# Variants of a minibinder against LSm5

The target was U6 snRNA-associated Sm-like protein LSm5.

Target sequence: MATSTSTNPNTLLPLELIDKCIGSKIWVIMKNDKEIVGTLTGFDDYVNMVLEDVVEYENTADGKRMTKLDTILLNGNHITMLVPGGEGPEI

Starting binder sequence: PIVFGLPFELENDKKVKIILAVDKNGEEDDDDEEIDDDEPESLKRFLKLALKKAKRLFRAWLFFSGEISEERIKKKLKKYKKRFKRVYKKYNN

Predicted starting complex, target first:
Amino acid sequence: MATSTSTNPNTLLPLELIDKCIGSKIWVIMKNDKEIVGTLTGFDDYVNMVLEDVVEYENTADGKRMTKLDTILLNGNHITMLVPGGEGPEI
Amino acid sequence: PIVFGLPFELENDKKVKIILAVDKNGEEDDDDEEIDDDEPESLKRFLKLALKKAKRLFRAWLFFSGEISEERIKKKLKKYKKRFKRVYKKYNN
């Protein structure tokens, strides 16, 4: 089979793995200490992702803050780790 | 890269947020977005990249959910341009 050239050395998420997560809850960890848990509705060739029923975790001076959102649109260029079926950070 | 989030409000009270990651040395597309010539080149480059990435995110949203329209996308991109300038200045102060 023909092989495609890697597009970016910082890309850590193979598209085939992400495709299998469509419709499933995923835990997204980004480099800036932001973490997101939501249901992956879809993604494109640039790893722009649409997540639904989302909980966003943000570090604050008083600990982690949880913010509930209906939808997050995120650019996946800075995703460090994607955890299929993940429940999010420990409290 | 500069990573920031912006709220996106719909008429139906849904809470939507976009999260953008704009690389300082990111690749530029040949997009025809108008950028004021009075701005520094680094700001113009940042604006082109941020607007392009935001447009791609909104189009993906339209394709997968249909909850947004092309007309709404155009209006939001115009409003976001000012926000992107503020993000850039905040990051570079």
């Amino acid at each position: 089979m023909a092989t495609s050239t890697s597009t970016n050395p910082n890309t850590l998420l193979p598209l085939e793995l992400i495709d299998k997560c469509i419709g499933s809850k995923i835990w997204v960890i980004m480099k800036n200490d932001k973490e997101i848990v939501g249901t992956l509705t879809g993604f494109d060739d640039y790893v722009n992702m649409v997540l639904e029923d989302v909980v966003e975790y943000e570090n604050t001076a008083d600990g982690k803050r949880m913010t509930k959102l209906d939808t997050i649109l995120l650019n996946g260029n800075h995703i460090t780790m994607l955890v299929p079926g993940g429940e999010g950070p420990e409290i | 890269p500069i990573v920031f989030g912006l709220p996106f409000e719909l008429e139906n009270d849904k809470k939507v947020k976009i999260i953008l990651a704009v690389d300082k040395n990111g690749e530029e597309d040949d997009d025809d977005e108008e950028i004021d010539d009075d701005e520094p080149e680094s700001l113009k480059r940042f604006l082109k990249l941020a607007l392009k990435k935001a447009k791609r995110l909104f189009r993906a949203w339209l394709f997968f959910s249909g909850e947004i329209s092309e007309e709404r996308i155009k209006k939001k991109l115009k409003k976001y341009k000012k926000r992107f300038k503020r993000v850039y200045k905040k990051y570079n102060n």

All structures and effects on binding described here came from computation rather than experiment.

## Round 1: G5E

G5E was predicted to strengthen binding greatly relative to the starting design. Gly5, in the binder's first strand, had made no consistent contact with the target. Glutamate formed a salt bridge with target Lys34, which probably outweighed the cost of lying near the negatively charged target Glu56. Elsewhere, binder Ala21 gained a backbone hydrogen bond to target Asn75, and binder Trp61 came against target Val50. The change was carried forward.

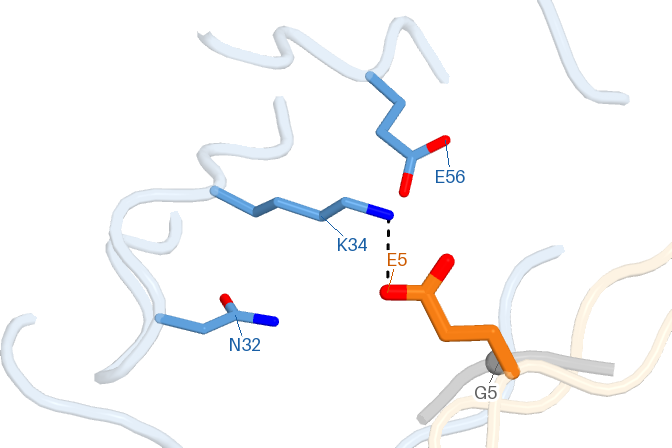
G5E is shown with target Asn32, Lys34 and Glu56, with the old residue in gray, the new one in orange and the target's residues in blue. In every panel, a dashed line is a polar contact in that particular model; the text follows the consensus of the predictions, so the two can differ.

## Round 2: K14E+K17Y+A21P

K14E+K17Y+A21P scored far below the best design so far. Binder Lys14, in a loop, had touched target Asp70. In the binder's second strand, Lys17 had formed a salt bridge with target Glu56, and Ala21 had contacted target Asn75 and His78. The variant could not be placed reliably on the target. Repulsion from Asp70, loss of the salt bridge and proline's constraint on the backbone were all possible causes.

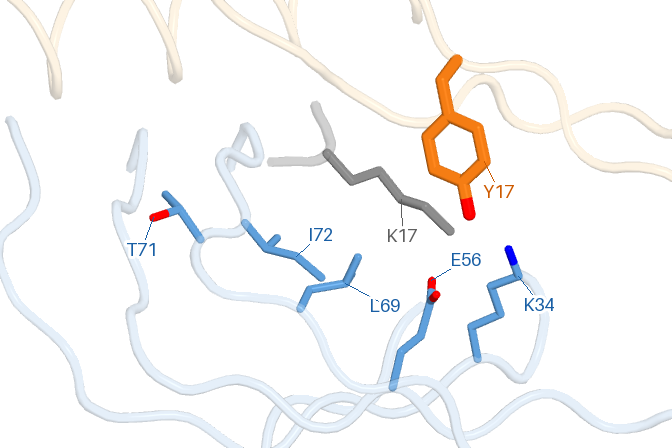
K17Y is overlaid on the earlier design's pose, with target Lys34, Glu56, Leu69, Thr71 and Ile72.

## Round 3: K14D+K17W+F64D

With K14D+K17W+F64D, the modelled interface deteriorated sharply. No dependable binding geometry emerged. The same two binder lysines were replaced, and Phe64, which had rested against target Gly42 and Phe43 from the binder's first helix, became an aspartate. A charged group is generally a poor substitute in a nonpolar contact, but the individual effects could not be separated.

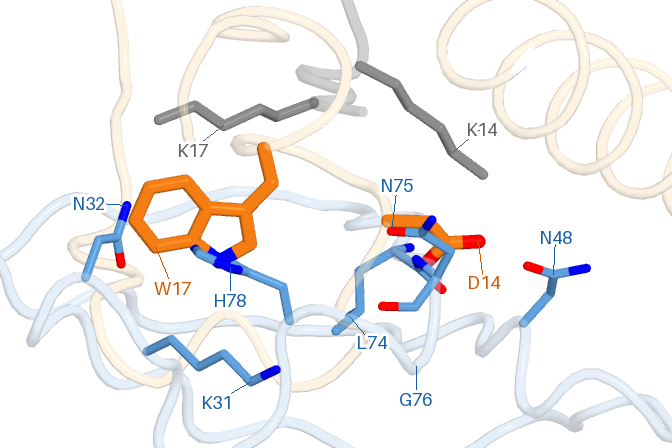
K17W and K14D are overlaid on the earlier design's pose, with target residues including Lys31, Asn32, Asn48, Leu74 and His78.

## Round 4: K17E+A21L+E28F

K17E+A21L+E28F ranked lower than the best design so far. The binder adopted a different pose, in which its Glu17 only grazed target Leu82, Val83 and Pro84. Binder Leu21 lay against target Val47, Ile79, Thr80 and Leu82 and paired with the backbone of Thr80. Binder loop position 28 had no consistent contact before or after. Reversing the charge that had faced target Glu56 may have disfavored the original arrangement.

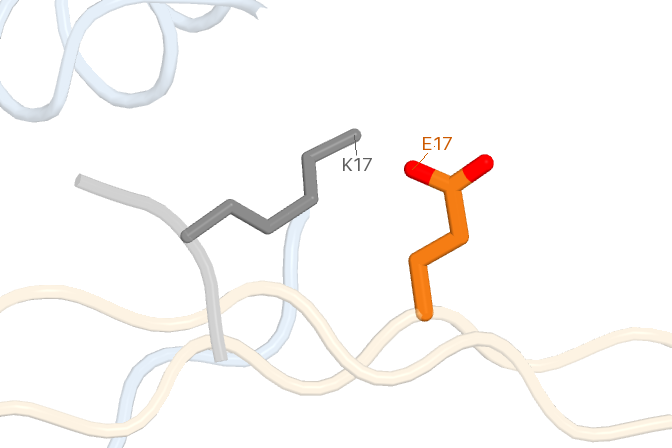
K17E is shown with the old binder overlaid on the new pose, where no target residue is near enough to draw.

## Round 5: F58L+F63K+F64V

The variant F58L+F63K+F64V was predicted to bind more tightly than the best design so far. All three positions lay in the binder's first helix. Leu58 only brushed target Leu73, which Phe58 had contacted more fully, and position 63 made no lasting contact with either side chain. Val64 met target Val50, whereas Phe64 had met Gly42 and Phe43.

Binder Trp61 also gained contact with target Thr71, and binder Glu67 no longer lay near the like charge of target Glu52. The helix may have settled more favorably, although no single change could be credited. All three were carried forward.

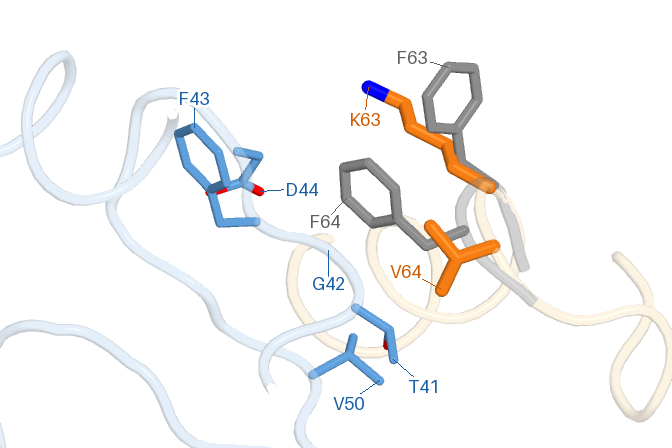
F64V and F63K are shown with target Thr41, Gly42, Phe43, Asp44 and Val50.

## Round 6: A60I

A60I improved the modelled interface over the best design so far. Ala60, in the binder's first helix, had reached only target Asp44. Isoleucine kept that contact and extended to target Gly42, Phe43, Asn48 and Val50, suggesting that the larger nonpolar side chain filled space that alanine had left open. Binder Leu57 gained contact with target Asn75, while binder Val64 lost its contact with Val50. The change was carried forward.

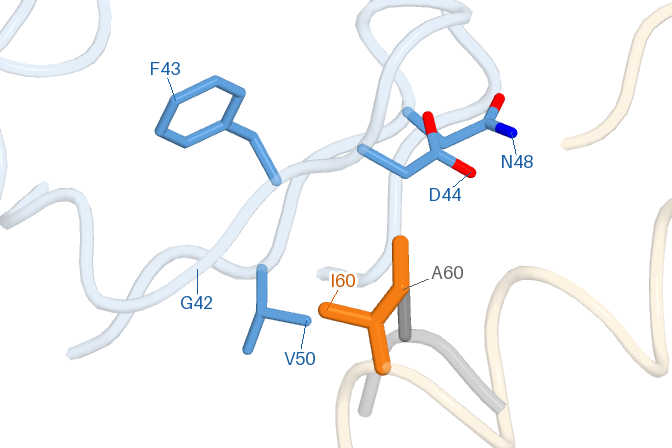
A60I is shown with target Gly42, Phe43, Asp44, Asn48 and Val50.

## Round 7: K15I

K15I was predicted to weaken binding greatly relative to the best design so far. Lys15, in the binder's second strand, had lain against target Leu69 and formed backbone hydrogen bonds with target Asp70 and Thr71. The variant had no reliable pose. Isoleucine can make the same backbone bonds, so the contacts did not readily explain the loss.

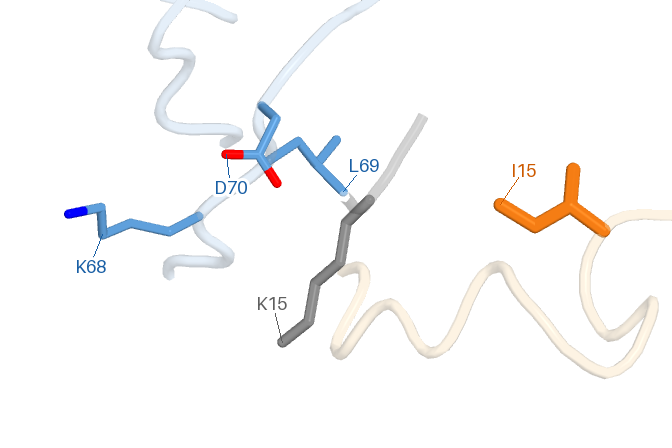
K15I is overlaid on the earlier design's pose, with target Lys68, Leu69 and Asp70.

## Round 8: W61I

W61I ranked far lower than the best design so far. From the binder's first helix, Trp61 had covered target Val50, Thr71 and Leu73, and with isoleucine the binder's placement became uncertain. Nonpolar character alone was apparently insufficient, perhaps because spanning this patch required the broad indole ring.

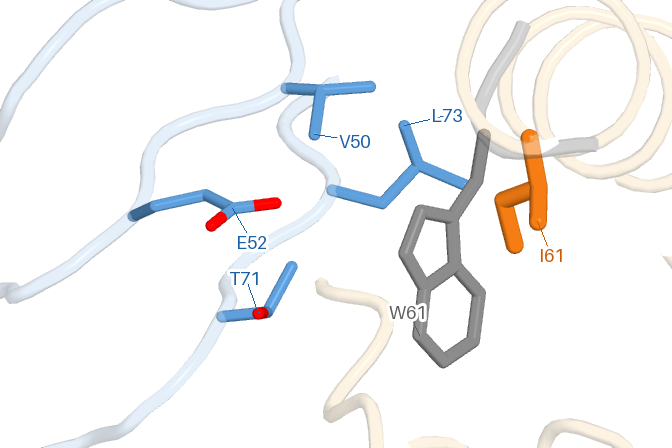
W61I is shown with target Val50, Glu52, Thr71 and Leu73.

## Round 9: K17L

The K17L variant was predicted to bind much more weakly than the best design so far. Binder Lys17, although near the positive target Lys34, had combined its salt bridge to target Glu56 with a contact to Leu69 and backbone pairing with Thr71 and Leu73. No convincing complex was obtained with leucine. Since leucine can offer nonpolar contact and backbone bonds but no charge, the missing salt bridge was a likely cause.

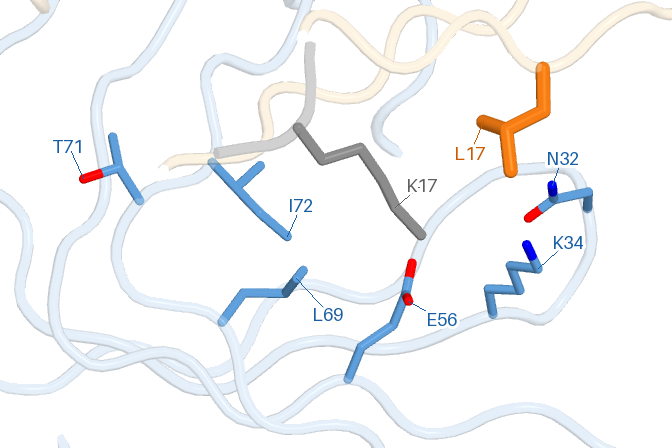
K17L is overlaid on the earlier design's pose, with target residues including Lys34, Glu56, Leu69 and Thr71.

## Round 10: A21P+R56K+R72E

A21P+R56K+R72E scored far below the best design so far. Binder Ala21 had touched target His78 and formed backbone hydrogen bonds to Asn75 and Asn77, while binder Arg56 had leaned on target Tyr46. The pose shifted, and neither Pro21 nor Lys56 held a consistent contact. Position 72, in the binder's second helix, had none before or after. Binder Ile19 also lost target Met30, and binder Ile60 lost target Gly42. Proline, which lacks a backbone amide hydrogen, may have disturbed the strand, but it was not tested alone.

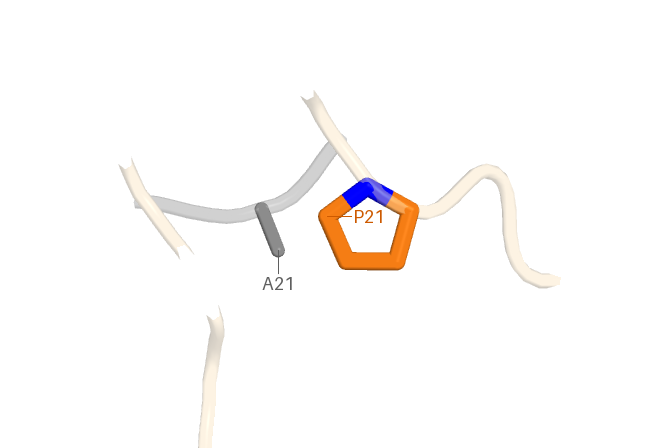
A21P is shown with the old binder overlaid on the new pose, with no target residue close enough to appear.

## Round 11: K17W+I19Y+W61S

The modelled interface deteriorated severely with K17W+I19Y+W61S. Ile19, in the binder's second strand, had nestled among target Met30, Ile72 and Leu74 while pairing with the backbone of Leu73 and Asn75. The variant lacked a trustworthy pose. Tyrosine may have crowded that nonpolar site, although losing binder Lys17 or Trp61 could have been enough.

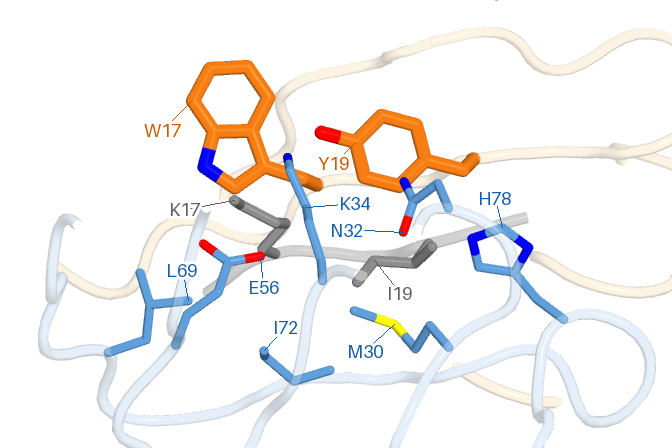
I19Y and K17W are overlaid on the earlier design's pose, with target residues including Met30, Lys34, Glu56, Leu69 and Ile72.

## Round 12: I19V+R56K+L57A

I19V+R56K+L57A ranked much lower than the best design so far. Leu57, in the binder's first helix, had contacted target Asn48, Leu73, Leu74 and Asn75. Each change shortened an interface side chain, and the resulting complex was too uncertain to interpret. Reduced packing from both strand and helix was a plausible explanation.

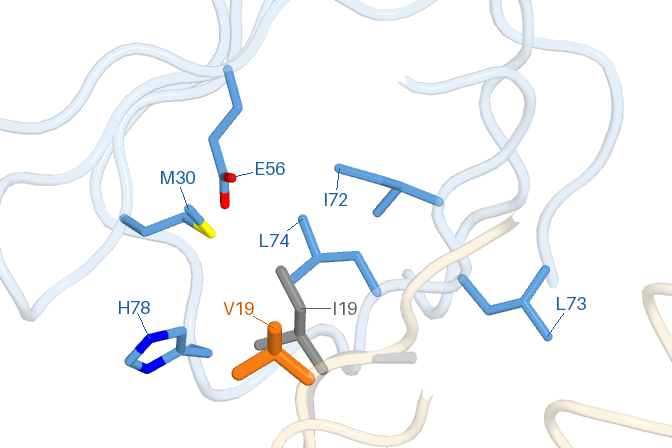
I19V is overlaid on the earlier design's pose, with target residues including Met30, Ile72, Leu73 and Leu74.

## Round 13: V3L+K17Y+W61L

Much weaker binding was predicted for V3L+K17Y+W61L than for the best design so far. Val3, in the binder's first strand, had touched target His78. The variant could not be positioned with confidence. Because it also gave up the binder's Lys17 salt bridge and Trp61 ring, it revealed little about leucine at position 3.

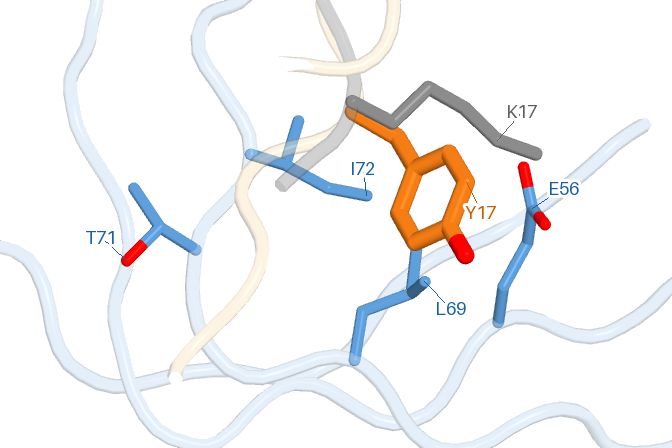
K17Y is overlaid on the earlier design's pose, with target Glu56, Leu69, Thr71 and Ile72.

## Round 14: K17Y

K17Y alone scored far below the best design so far. As with leucine at this binder position, no well-defined complex resulted. An aromatic ring apparently could not replace the flexible, positively charged side chain that had lain along target Leu69 and reached target Glu56.

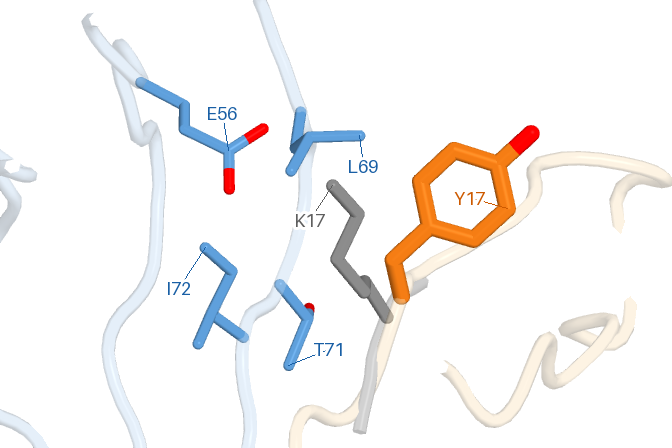
The single change K17Y is overlaid on the earlier design's pose, beside target Glu56, Leu69, Thr71 and Ile72.

## Round 15: L58R

L58R was predicted to weaken binding greatly. Binder Leu58 had made only marginal contact with target Leu73, yet arginine left the binder without a reliable placement. Losing so small a contact did not explain the result. A long, charged side chain may have been poorly tolerated near Leu73 or within the binder's own fold.

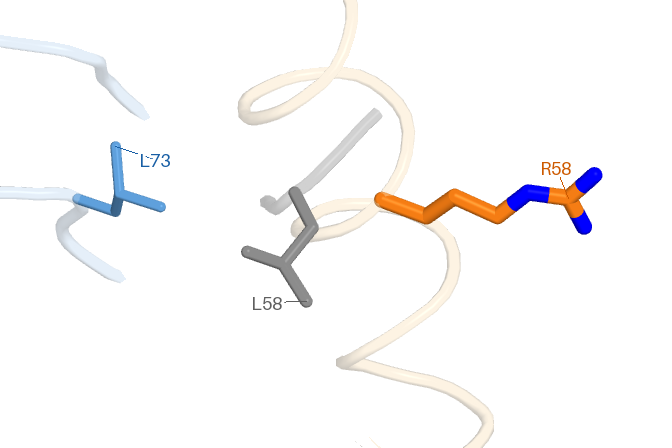
L58R is overlaid on the earlier design's pose, with target Leu73.

## Round 16: L57V

L57V ranked about level with the best design so far. Binder Val57 retained contact with target Asn48 and Leu73 but no longer reached Leu74 or Asn75. Binder Lys53 came against Asn75, and binder Arg56 gained a hydrogen bond to target Tyr46, which may have compensated. The change was not carried forward.

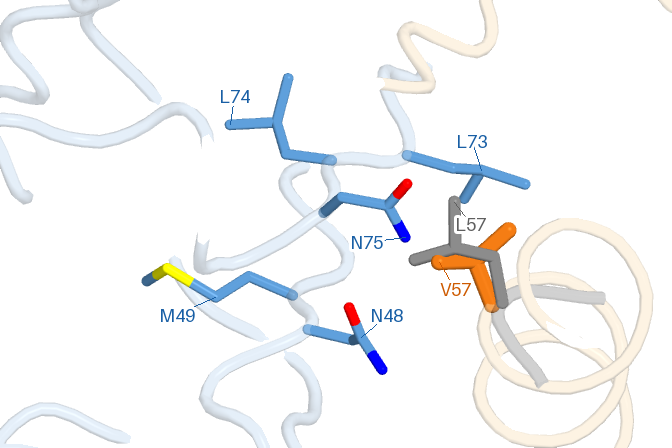
L57V is shown with target Asn48, Met49, Leu73, Leu74 and Asn75.

## G5E+F58L+A60I+F63K+F64V

The best design overall combined the changes from rounds 1, 5 and 6. It ranked far higher than the starting design, and its interface was predicted with confidence.

Final binder sequence: PIVFELPFELENDKKVKIILAVDKNGEEDDDDEEIDDDEPESLKRFLKLALKKAKRLLRIWLKVSGEISEERIKKKLKKYKKRFKRVYKKYNN

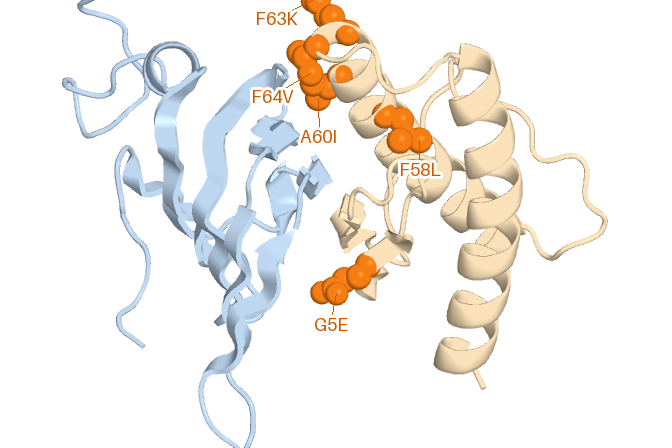
The whole final complex is shown with the target in pale blue, the binder in pale orange and the side chains that differ from the start as orange spheres.

The predictions favored a binder strand, positions 15 to 21, hydrogen bonded through its backbone along target Asp70 to Asn77. Its preferred side chains were lysine at 15, a positive lysine at 17 facing target Glu56, and a branched nonpolar residue at 19 against target Met30, Ile72 and Leu74, although position 19 was never varied alone. On the binder's first strand, an acidic residue at 5 suited target Lys34.

In the binder's first helix, the predictions favored isoleucine over alanine at 60, a broad tryptophan at 61 across target Val50, Thr71 and Leu73, and either leucine or valine at 57. They disfavored isoleucine at 15 or 61, loss of the positive charge at 17, and arginine at 58. Proline at 21 also appeared unfavorable, though only in combination with other changes.